# Substitutions in an antibody Fv against a cyanobacterial YCII-related protein

The target was a YCII-related domain-containing protein from Cyanobacteriota, possibly a single domain of it: MPWFIKRETLRCSGAKMRQTIAEHHDWVHRLRAEGVSISSGYLVDGQGTPGGGGLLLLQASDYRSAEALILQDPMVRSGQVDWQLHQWVAAVGQLNAT

The starting design was an antibody Fv: VH: QVQLVQSGAEVKKPGESLKISCKGSGYTFTDDEDGWVRQKPGKGLEWVGIIDIEDGYTRYSPSFQGLVTFSADKSSSTAYLQWSSLQASDTAIYYCAREVFDDYTARLDVWGQGTTVTVSS VL: QSVLTQPPSASGTPGQRVTISCSGGSSNRVSNFINWYQQLPATAPKLLIYNNNKRPSGVSDRFSGSKSGTSASLAISGLQSVDEADYFCAALDLSTLSTLFGGGTKLTVL

In silico complex, binder last:
Amino acid sequence: MPWFIKRETLRCSGAKMRQTIAEHHDWVHRLRAEGVSISSGYLVDGQGTPGGGGLLLLQASDYRSAEALILQDPMVRSGQVDWQLHQWVAAVGQLNAT
Amino acid sequence: QVQLVQSGAEVKKPGESLKISCKGSGYTFTDDEDGWVRQKPGKGLEWVGIIDIEDGYTRYSPSFQGLVTFSADKSSSTAYLQWSSLQASDTAIYYCAREVFDDYTARLDVWGQGTTVTVSS
Amino acid sequence: QSVLTQPPSASGTPGQRVTISCSGGSSNRVSNFINWYQQLPATAPKLLIYNNNKRPSGVSDRFSGSKSGTSASLAISGLQSVDEADYFCAALDLSTLSTLFGGGTKLTVL
């Protein structure tokens, strides 16, 4: 099953950021409980400083199926982030996220 | 400027209920959360949780889930921490503080003076 | 065994520079932003440093913070007797979205 990468950056700080992130975590947990291979994290620079944005790794049957899931993401629905979705196509090795 | 004023010291017996308050002023903090921090005698700081005064959204530390209840009165900018049945182990100073949450970080930038709760038989 | 580990005590003499460490332990679920709180005797804590190295308005530039990897430091230059206090590091637990405090460091000025 193909891997997809959703990367996001915060447009601006907004009210309810803790609540939106909590809802996002709950959404990821629900998908994992349903058997979806999905993992959520955020990016830091070489000094460990946040600001590189969020990263979501997920498996789906095709790009449209991945996009349908991403449109449910509370971070996306909040309107507070810009985001991009790409399929990761392995040239060497494989992802083994659990 | 933001100020947090807490209710006065309480002396209680085990099994009694209690509700303590934290009143905010200086309206520029209305988008931030009201946090609660416990400090037992001679011990460090423990984050109890937060309440968003605007809509009542709450988050409790796992260690306090089910042990306390937050509530708020938006019209008076007042947050509350309450127990249905106090125990001697609840004896502590309880601070409220404004918590600013931004991009996977949080800080407690304005603190109340603390409310001392003593529970003894 | 705390996720954020601090030495229980530190000491120095007036004018000295002292540092207080805060280690993130082995957990990768703690935010990379460390805050520091000062608690003077019998008073409420006060935010001293936030986001590793930023000072709120009104905090002396004698206080500075830094972070390297999972280890953070609070530095106090020109140590004064009024700096005698408990110092707590703190960070967000990313899995629970709750704040974790270190165990605290009691600073004594000799």
């Amino acid at each position: 099953m193909p891997w997809f990468i959703k990367r996001e950056t915060l447009r601006c700080s907004g009210a309810k950021m803790r609540q939106t992130i909590a809802e996002h975590h709950d959404w990821v947990h629900r998908l994992r409980a349903e058997g979806v291979s999905i993992s959520s994290g955020y990016l830091v620079d070489g000094q460990g400083t946040p600001g590189g944005g969020g990263l979501l790794l997920l498996q789906a049957s095709d790009y449209r199926s991945a996009e349908a899931l991403i449109l449910q993401d509370p971070m996306v629905r909040s309107g507070q982030v810009d985001w991009q979705l790409h399929q990761w196509v392995a040239a060497v090795g494989q992802l083994n996220a659990t | 400027q933001v100020q947090l004023v807490q209710s006065g010291a309480e002396v209680k017996k085990p099994g009694e209920s209690l509700k303590i308050s934290c009143k905010g002023s200086g309206y520029t903090f209305t988008d931030d959360e009201d946090g609660w921090v416990r400090q037992k005698p001679g011990k460090g700081l423990e984050w109890v949780g937060i309440i968003d005064i605007e809509d009542g959204y709450t988050r409790y530390s796992p260690s306090f889930q089910g042990l306390v209840t937050f509530s708020a009165d938006k019209s008076s900018s007042t947050a509350y921490l309450q127990w249905s049945s106090l125990q001697a182990s609840d004896t502590a100073i309880y601070y409220c503080a404004r918590e600013v949450f931004d991009d996977y970080t949080a800080r407690l930038d304005v603190w109340g003076q603390g409310t001392t709760v003593t529970v003894s038989s | 065994q705390s996720v954020l580990t601090q030495p229980p005590s530190a000491s120095g003499t007036p004018g000295q520079r002292v540092t207080i460490s805060c280690s993130g332990g082995s957990s990768n679920r703690v935010s990379n932003f460390i805050n520091w709180y000062q608690q003077l005797p019998a008073t409420a804590p006060k935010l001293l440093i936030y986001n590793n190295n930023k000072r709120p308005s009104g905090v002396s530039d004698r206080f500075s913070g830094s972070k390297s990897g999972t280890s953070a430091s609070l530095a106090i230059s020109g140590l004064q007797s009024v700096d005698e206090a408990d110092y707590f590091c703190a960070a967000l637990d990313l899995s629970t979205l709750s704040t974790l405090f270190g165990g605290g460091t009691k600073l004594t000025v000799l």

Nothing was measured in the laboratory, and all structures and effects on binding are a model's predictions. Numbering is sequential along each chain. Binder residues carry VH or VL, and all others belong to the target.

The Fv sat against a target helix. VH E33 and VH E99 formed salt bridges with R18, and VH D52 and VH D55 did the same with K16. VH F101 and VL L97 lay against the helix around I21, while VH Y57 met Q19. Beyond it, VH Y104 and VL L94 reached the strand residue Y42, and CDR-L1 rested on the loop from G48 to P50. Each variant was built on the best design so far, called the reference, and compared with it.

1. VH Y57F removed the hydroxyl from a CDR-H2 tyrosine that rested on Q19. The variant was inferior by the score. The phenylalanine still met Q19, so the contacts did not explain the loss.

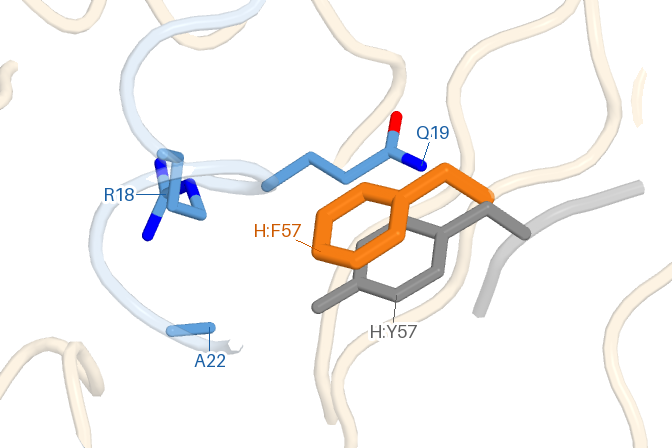
VH Y57F beside target R18, Q19 and A22, with the old side chain gray, the new one orange and target residues blue. Only one of the repeated predictions is pictured each time, with dashes for its possible hydrogen bonds; the text goes by what most predictions agree on, which may be fewer bonds.

2. VH D55W/F101K replaced an aspartate paired with K16 and a CDR-H3 ring lying against M17, R18 and I21. By the score, the result was far inferior, and it could not be placed reliably on the target. Losing a salt bridge or bringing a positive charge near R18 could each have been responsible.

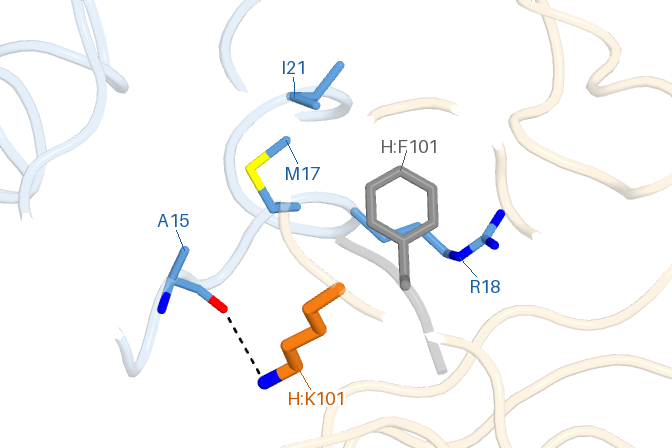
VH F101K with target A15, M17, R18 and I21.

3. VH F101Y added a hydroxyl to the ring that covered M17, R18 and I21. This proved inferior by the score. Tyrosine kept those neighbors, but VH D102 lost its hydrogen bond to S13. The hydroxyl may have fitted poorly beside nonpolar side chains and nudged the loop.

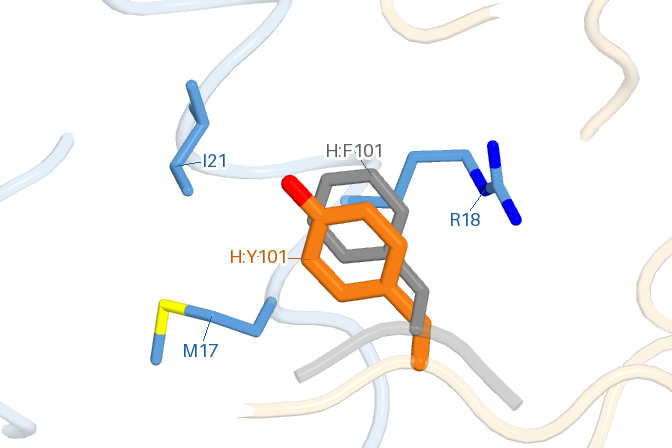
VH F101Y with target M17, R18 and I21.

4. VL N32S/L97E altered two loops. VL N32 had hydrogen-bonded to Y42 and G48 and touched P50, while VL L97 had lain along R18, I21, A22 and H25, its backbone bonded to R18. The pair was far inferior by the score and gave no dependable pose. Burying a carboxylate in place of leucine was a plausible cause, though neither substitution was tested alone.

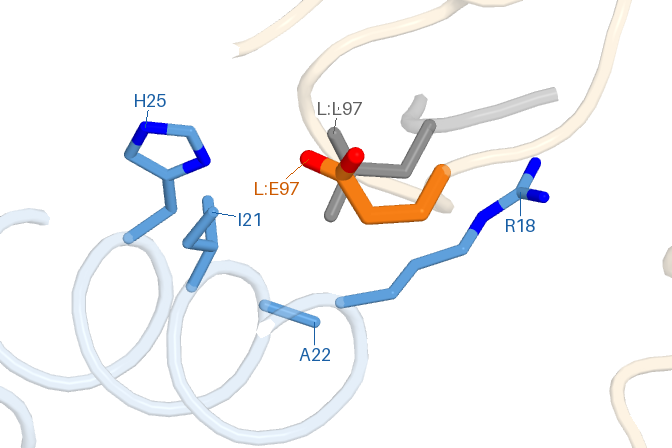
VL L97E with target R18, I21, A22 and H25.

5. VH E33V put a small nonpolar residue in CDR-H1, where glutamate had both leaned on R18 and paired with its charge. The score marked it as far inferior. No trustworthy pose emerged, which suggested that this salt bridge helped anchor the Fv.

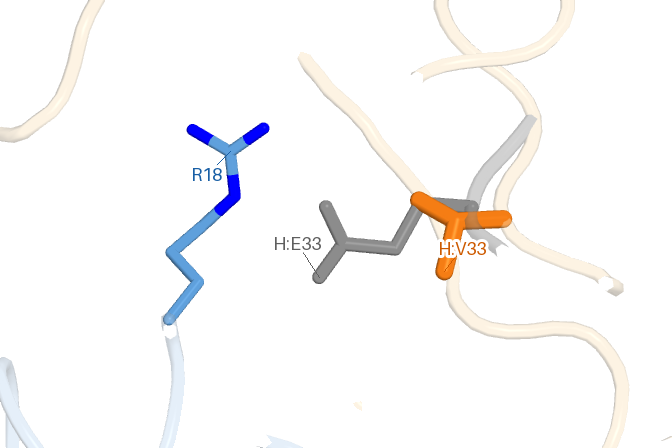
VH E33V, laid onto the earlier design's pose, with target R18.

6. VL N32E exchanged the asparagine contacting Y42, G48 and P50 for a longer, acidic residue. It was inferior by the score. The glutamate only grazed Y42. VH D103 gained contact with P50 and the VL L94 backbone bonded to H25, but both K16 salt bridges disappeared and VH F101 left M17. Such distant changes suggested that the whole Fv had shifted.

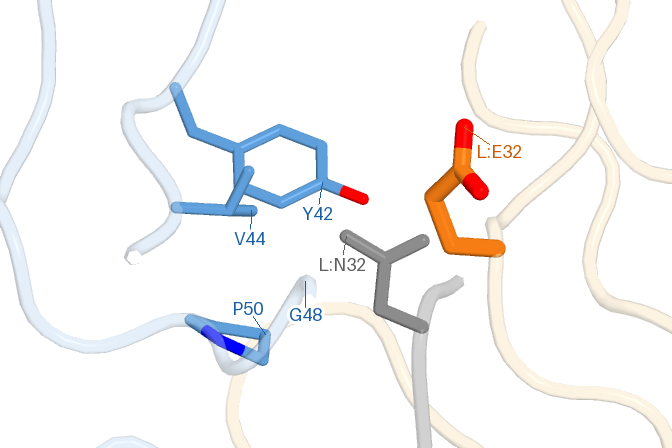
VL N32E with target Y42, V44, G48 and P50.

7. VH E99D shortened the CDR-H3 acid paired with R18 by one methylene. Superior by the score, it became the reference. The salt bridge remained, and the less flexible aspartate may have held its charge in place at a lower cost.

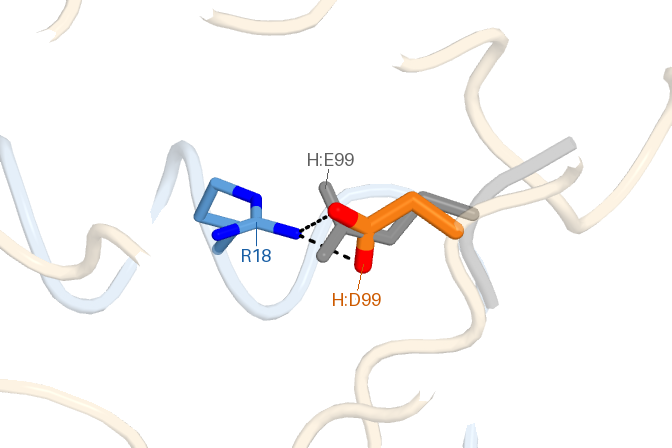
VH E99D with target R18.

8. VH F101Y was tried on the new reference, where the ring still covered M17, R18 and I21. The variant was inferior by the score. Those contacts survived and VH R59 reached A22, but VH E33 no longer leaned on R18. The hydrogen bonds from VH D102 to S13 and from VH Y104 to H25, both present in this reference, were also lost. Again the hydroxyl seemed to disturb its surroundings.

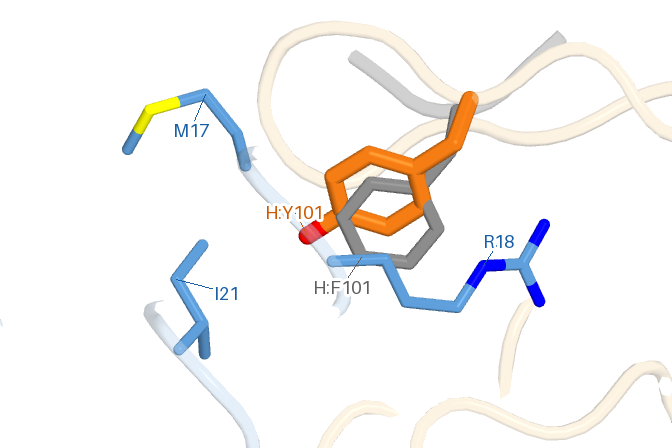
VH F101Y among target M17, R18 and I21.

9. VH D99Y swapped the aspartate paired with R18 for a bulky, neutral ring. The outcome was far inferior by the score, with no reliable placement. Lost charge pairing and crowding near the arginine were both likely causes.

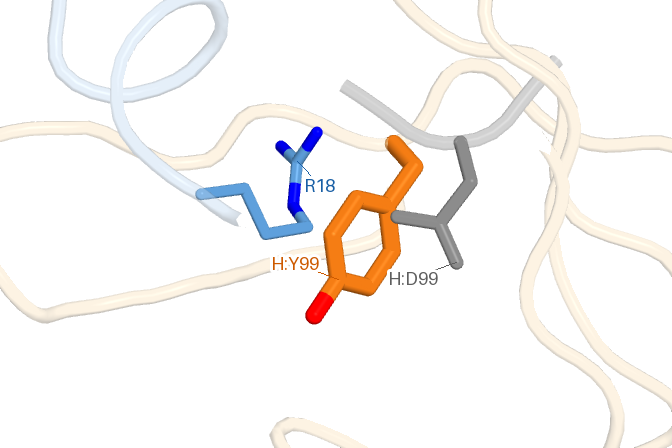
VH D99Y with target R18.

10. VL N32R/F33V changed adjacent CDR-L1 residues. In this reference the asparagine only brushed Y42, V44 and G48, while the phenylalanine rested on T49 and P50. The variant was superior by the score, and both substitutions were carried forward. Arginine settled against G48, valine kept P50, and VH T105 also reached P50, although VH D102 lost its bond to S13. The smaller valine may have made room for CDR-H3, but the gain could not be assigned to either substitution.

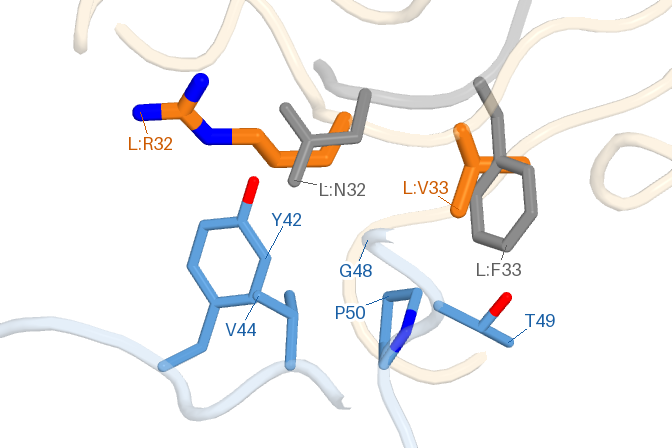
VL N32R/F33V with target Y42, V44, G48, T49 and P50.

11. VH D99L/VL N52I made two polar positions hydrophobic: the acid paired with R18, and a CDR-L2 asparagine at the fringe of Q47, G48 and T49. It was far inferior by the score. Leucine scarcely reached R18, and isoleucine only skimmed T49. New VH contacts formed with G14, A15 and A22, while others with M17, H25 and P50 were lost. The missing salt bridge was the likelier cause, in line with variant 9.

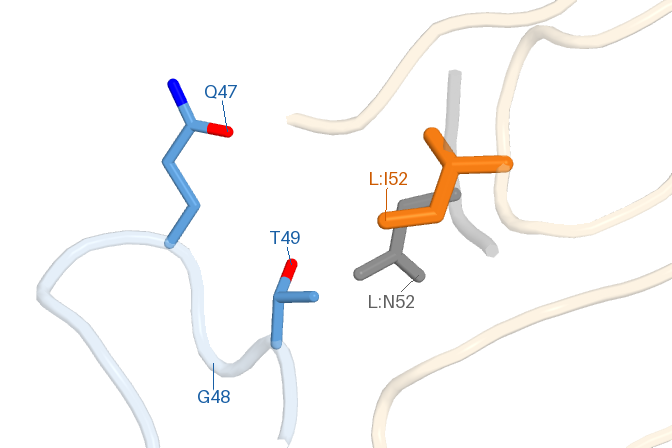
VL N52I with target Q47, G48 and T49.

12. VH Y57L/F101I put aliphatic side chains in place of two rings, the first on Q19 and the second on M17, R18 and I21. The score showed a far inferior design. Leucine hardly met Q19, and although isoleucine kept the old neighbors, VH Y104 lost its bond to H25. Branched side chains perhaps could not reproduce the fit of one or both flat rings.

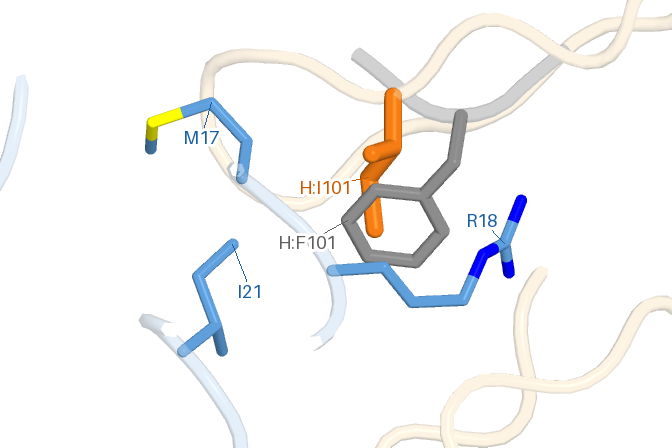
VH F101I with target M17, R18 and I21.

13. VH Y57S/F101T replaced the same rings, on Q19 and on the M17, R18 and I21 patch, with small hydroxyl-bearing residues. This variant was far inferior by the score, and its pose was uncertain. Together, the short side chains probably left too much of the helix uncovered.

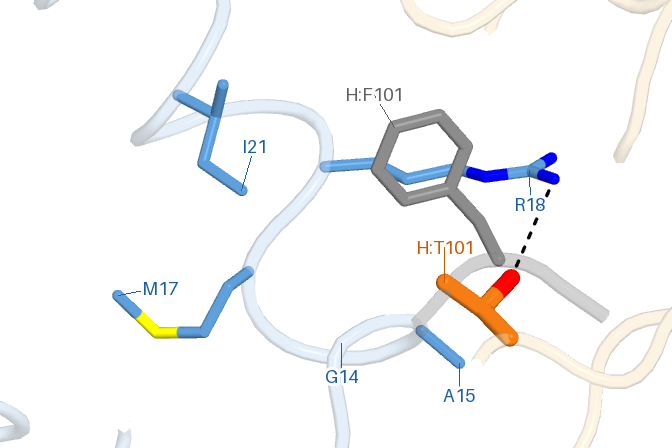
VH F101T with target G14, A15, M17, R18 and I21.

14. VH E54S/Y104K changed a glutamate that only grazed K16 and a tyrosine that touched I21 and Y42 and hydrogen-bonded to H25. The score was essentially unchanged, and the reference stayed. Lysine lay against Y42 and P50, while VH T105 left P50. Hydrogen bonds gained from VH D102 to S13 and from the VL N28 backbone to Y42 may have offset the loss of the ring.

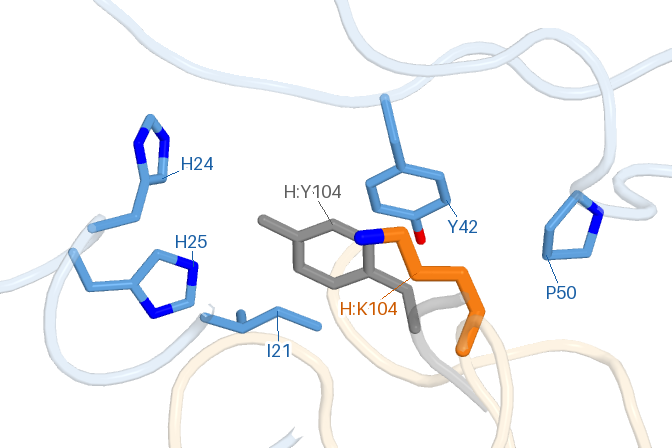
VH Y104K with target I21, H24, H25, Y42 and P50.

15. VL R32Q/L94Y altered the residues resting on G48 and Y42, respectively. It was about level by the score and was not retained. Both new side chains kept those partners, and VH Y104 added contact with P50. A positive charge at VL 32 therefore appeared dispensable, at least in this pairing.

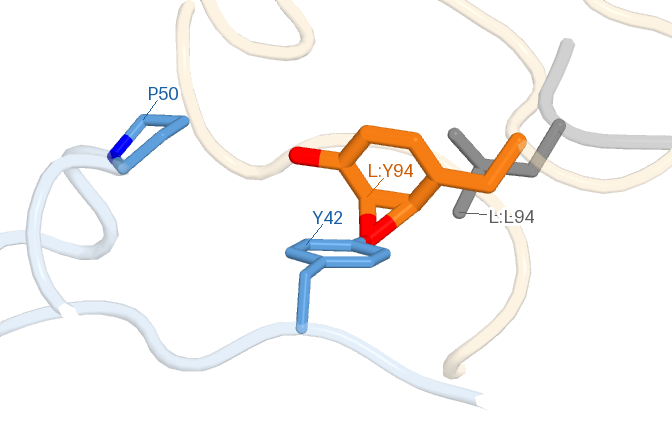
VL L94Y with target Y42 and P50.

16. VH D99N/VL L97Y neutralized the acid paired with R18 and enlarged the leucine lying on R18, I21 and A22. By the score it was far inferior, and no credible pose was found. Asparagine resembles aspartate in shape but cannot form a salt bridge, and tyrosine may have crowded the helix. Either could have sufficed.

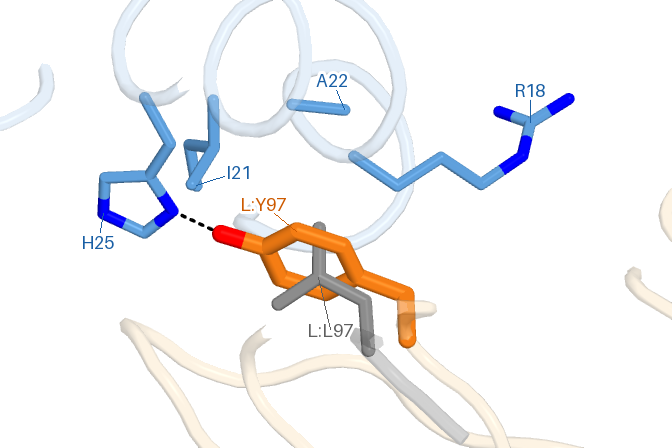
VL L97Y with target R18, I21, A22 and H25.

17. VH Y57N/VL L94T introduced smaller polar residues where tyrosine had met Q19 and leucine had met Y42. The score was comparable, so the reference was kept. Asparagine made only glancing contact with Q19, threonine stayed on Y42, and VH D103 reached P50. The ring at VH 57 thus seemed replaceable, which pointed toward VH 101 as the larger problem in variants 12 and 13.

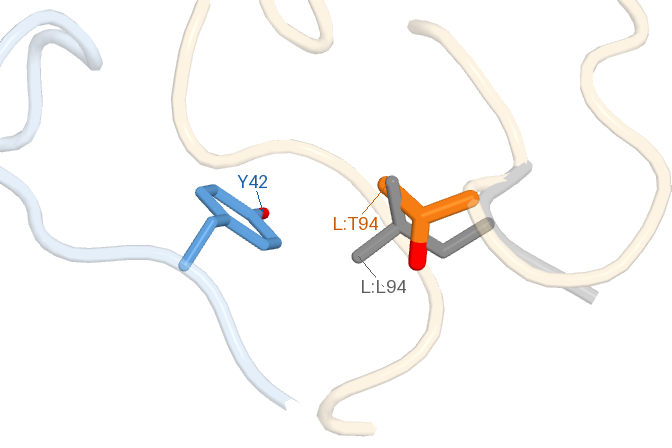
VL L94T with target Y42.

18. VL S31G removed a CDR-L1 side chain that scarcely reached Y42. The variant was superior by the score and became the reference. Glycine remained at the edge of Y42, but VL N52 gained a hydrogen bond to the backbone of Q47. Added backbone freedom may have let the VL loops settle more closely.

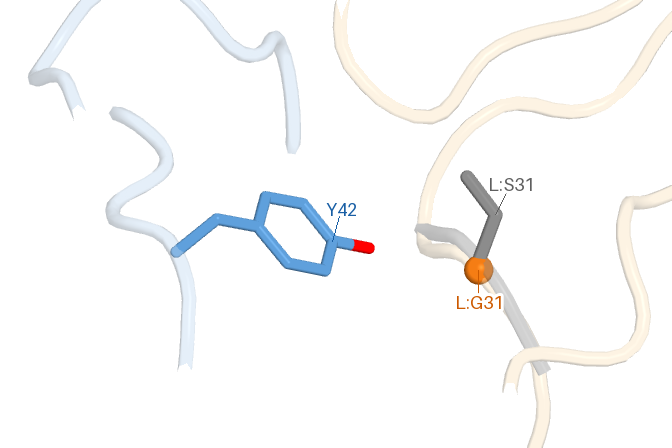
VL S31G with target Y42.

The best design overall was variant 18, which carried VH E99D and VL S31G/N32R/F33V: VH: QVQLVQSGAEVKKPGESLKISCKGSGYTFTDDEDGWVRQKPGKGLEWVGIIDIEDGYTRYSPSFQGLVTFSADKSSSTAYLQWSSLQASDTAIYYCARDVFDDYTARLDVWGQGTTVTVSS VL: QSVLTQPPSASGTPGQRVTISCSGGSSNRVGRVINWYQQLPATAPKLLIYNNNKRPSGVSDRFSGSKSGTSASLAISGLQSVDEADYFCAALDLSTLSTLFGGGTKLTVL

It was far superior to the starting design by the score, and its interface was predicted with confidence. The salt bridges to K16 and R18 persisted. VL R32 lay against V44 and G48 with its backbone bonded to Y42, while VL V33, VH D103 and VH T105 gathered around P50. VH D103 also hydrogen-bonded to the backbone of G51.

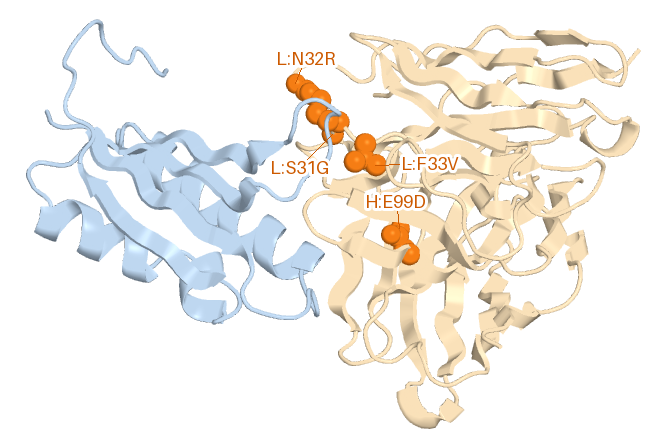
The final complex, with the target pale blue, the binder pale orange and side chains that differ from the start as orange spheres.

Against this target, the predictions favored acids on R18, with glutamate at VH 33 and aspartate in preference to glutamate at VH 99. They favored phenylalanine at VH 101 against M17, R18 and I21. Leucine at VL 97 and the aspartates at VH 52 and VH 55, facing K16, also looked worth keeping, although none was varied alone. Near the Q47 to P50 loop, the preferred combination was glycine at VL 31, a long, polar, nonacidic side chain at VL 32 and valine at VL 33. VH 54, VH 57, VH 104 and VL 94 tolerated certain paired substitutions without gain. Predicted binding suffered when either acid on R18 was removed, when VH F101 gained a hydroxyl, when VH Y57 became phenylalanine or when glutamate occupied VL 32, and in every pair that replaced VH F101 or VL L97.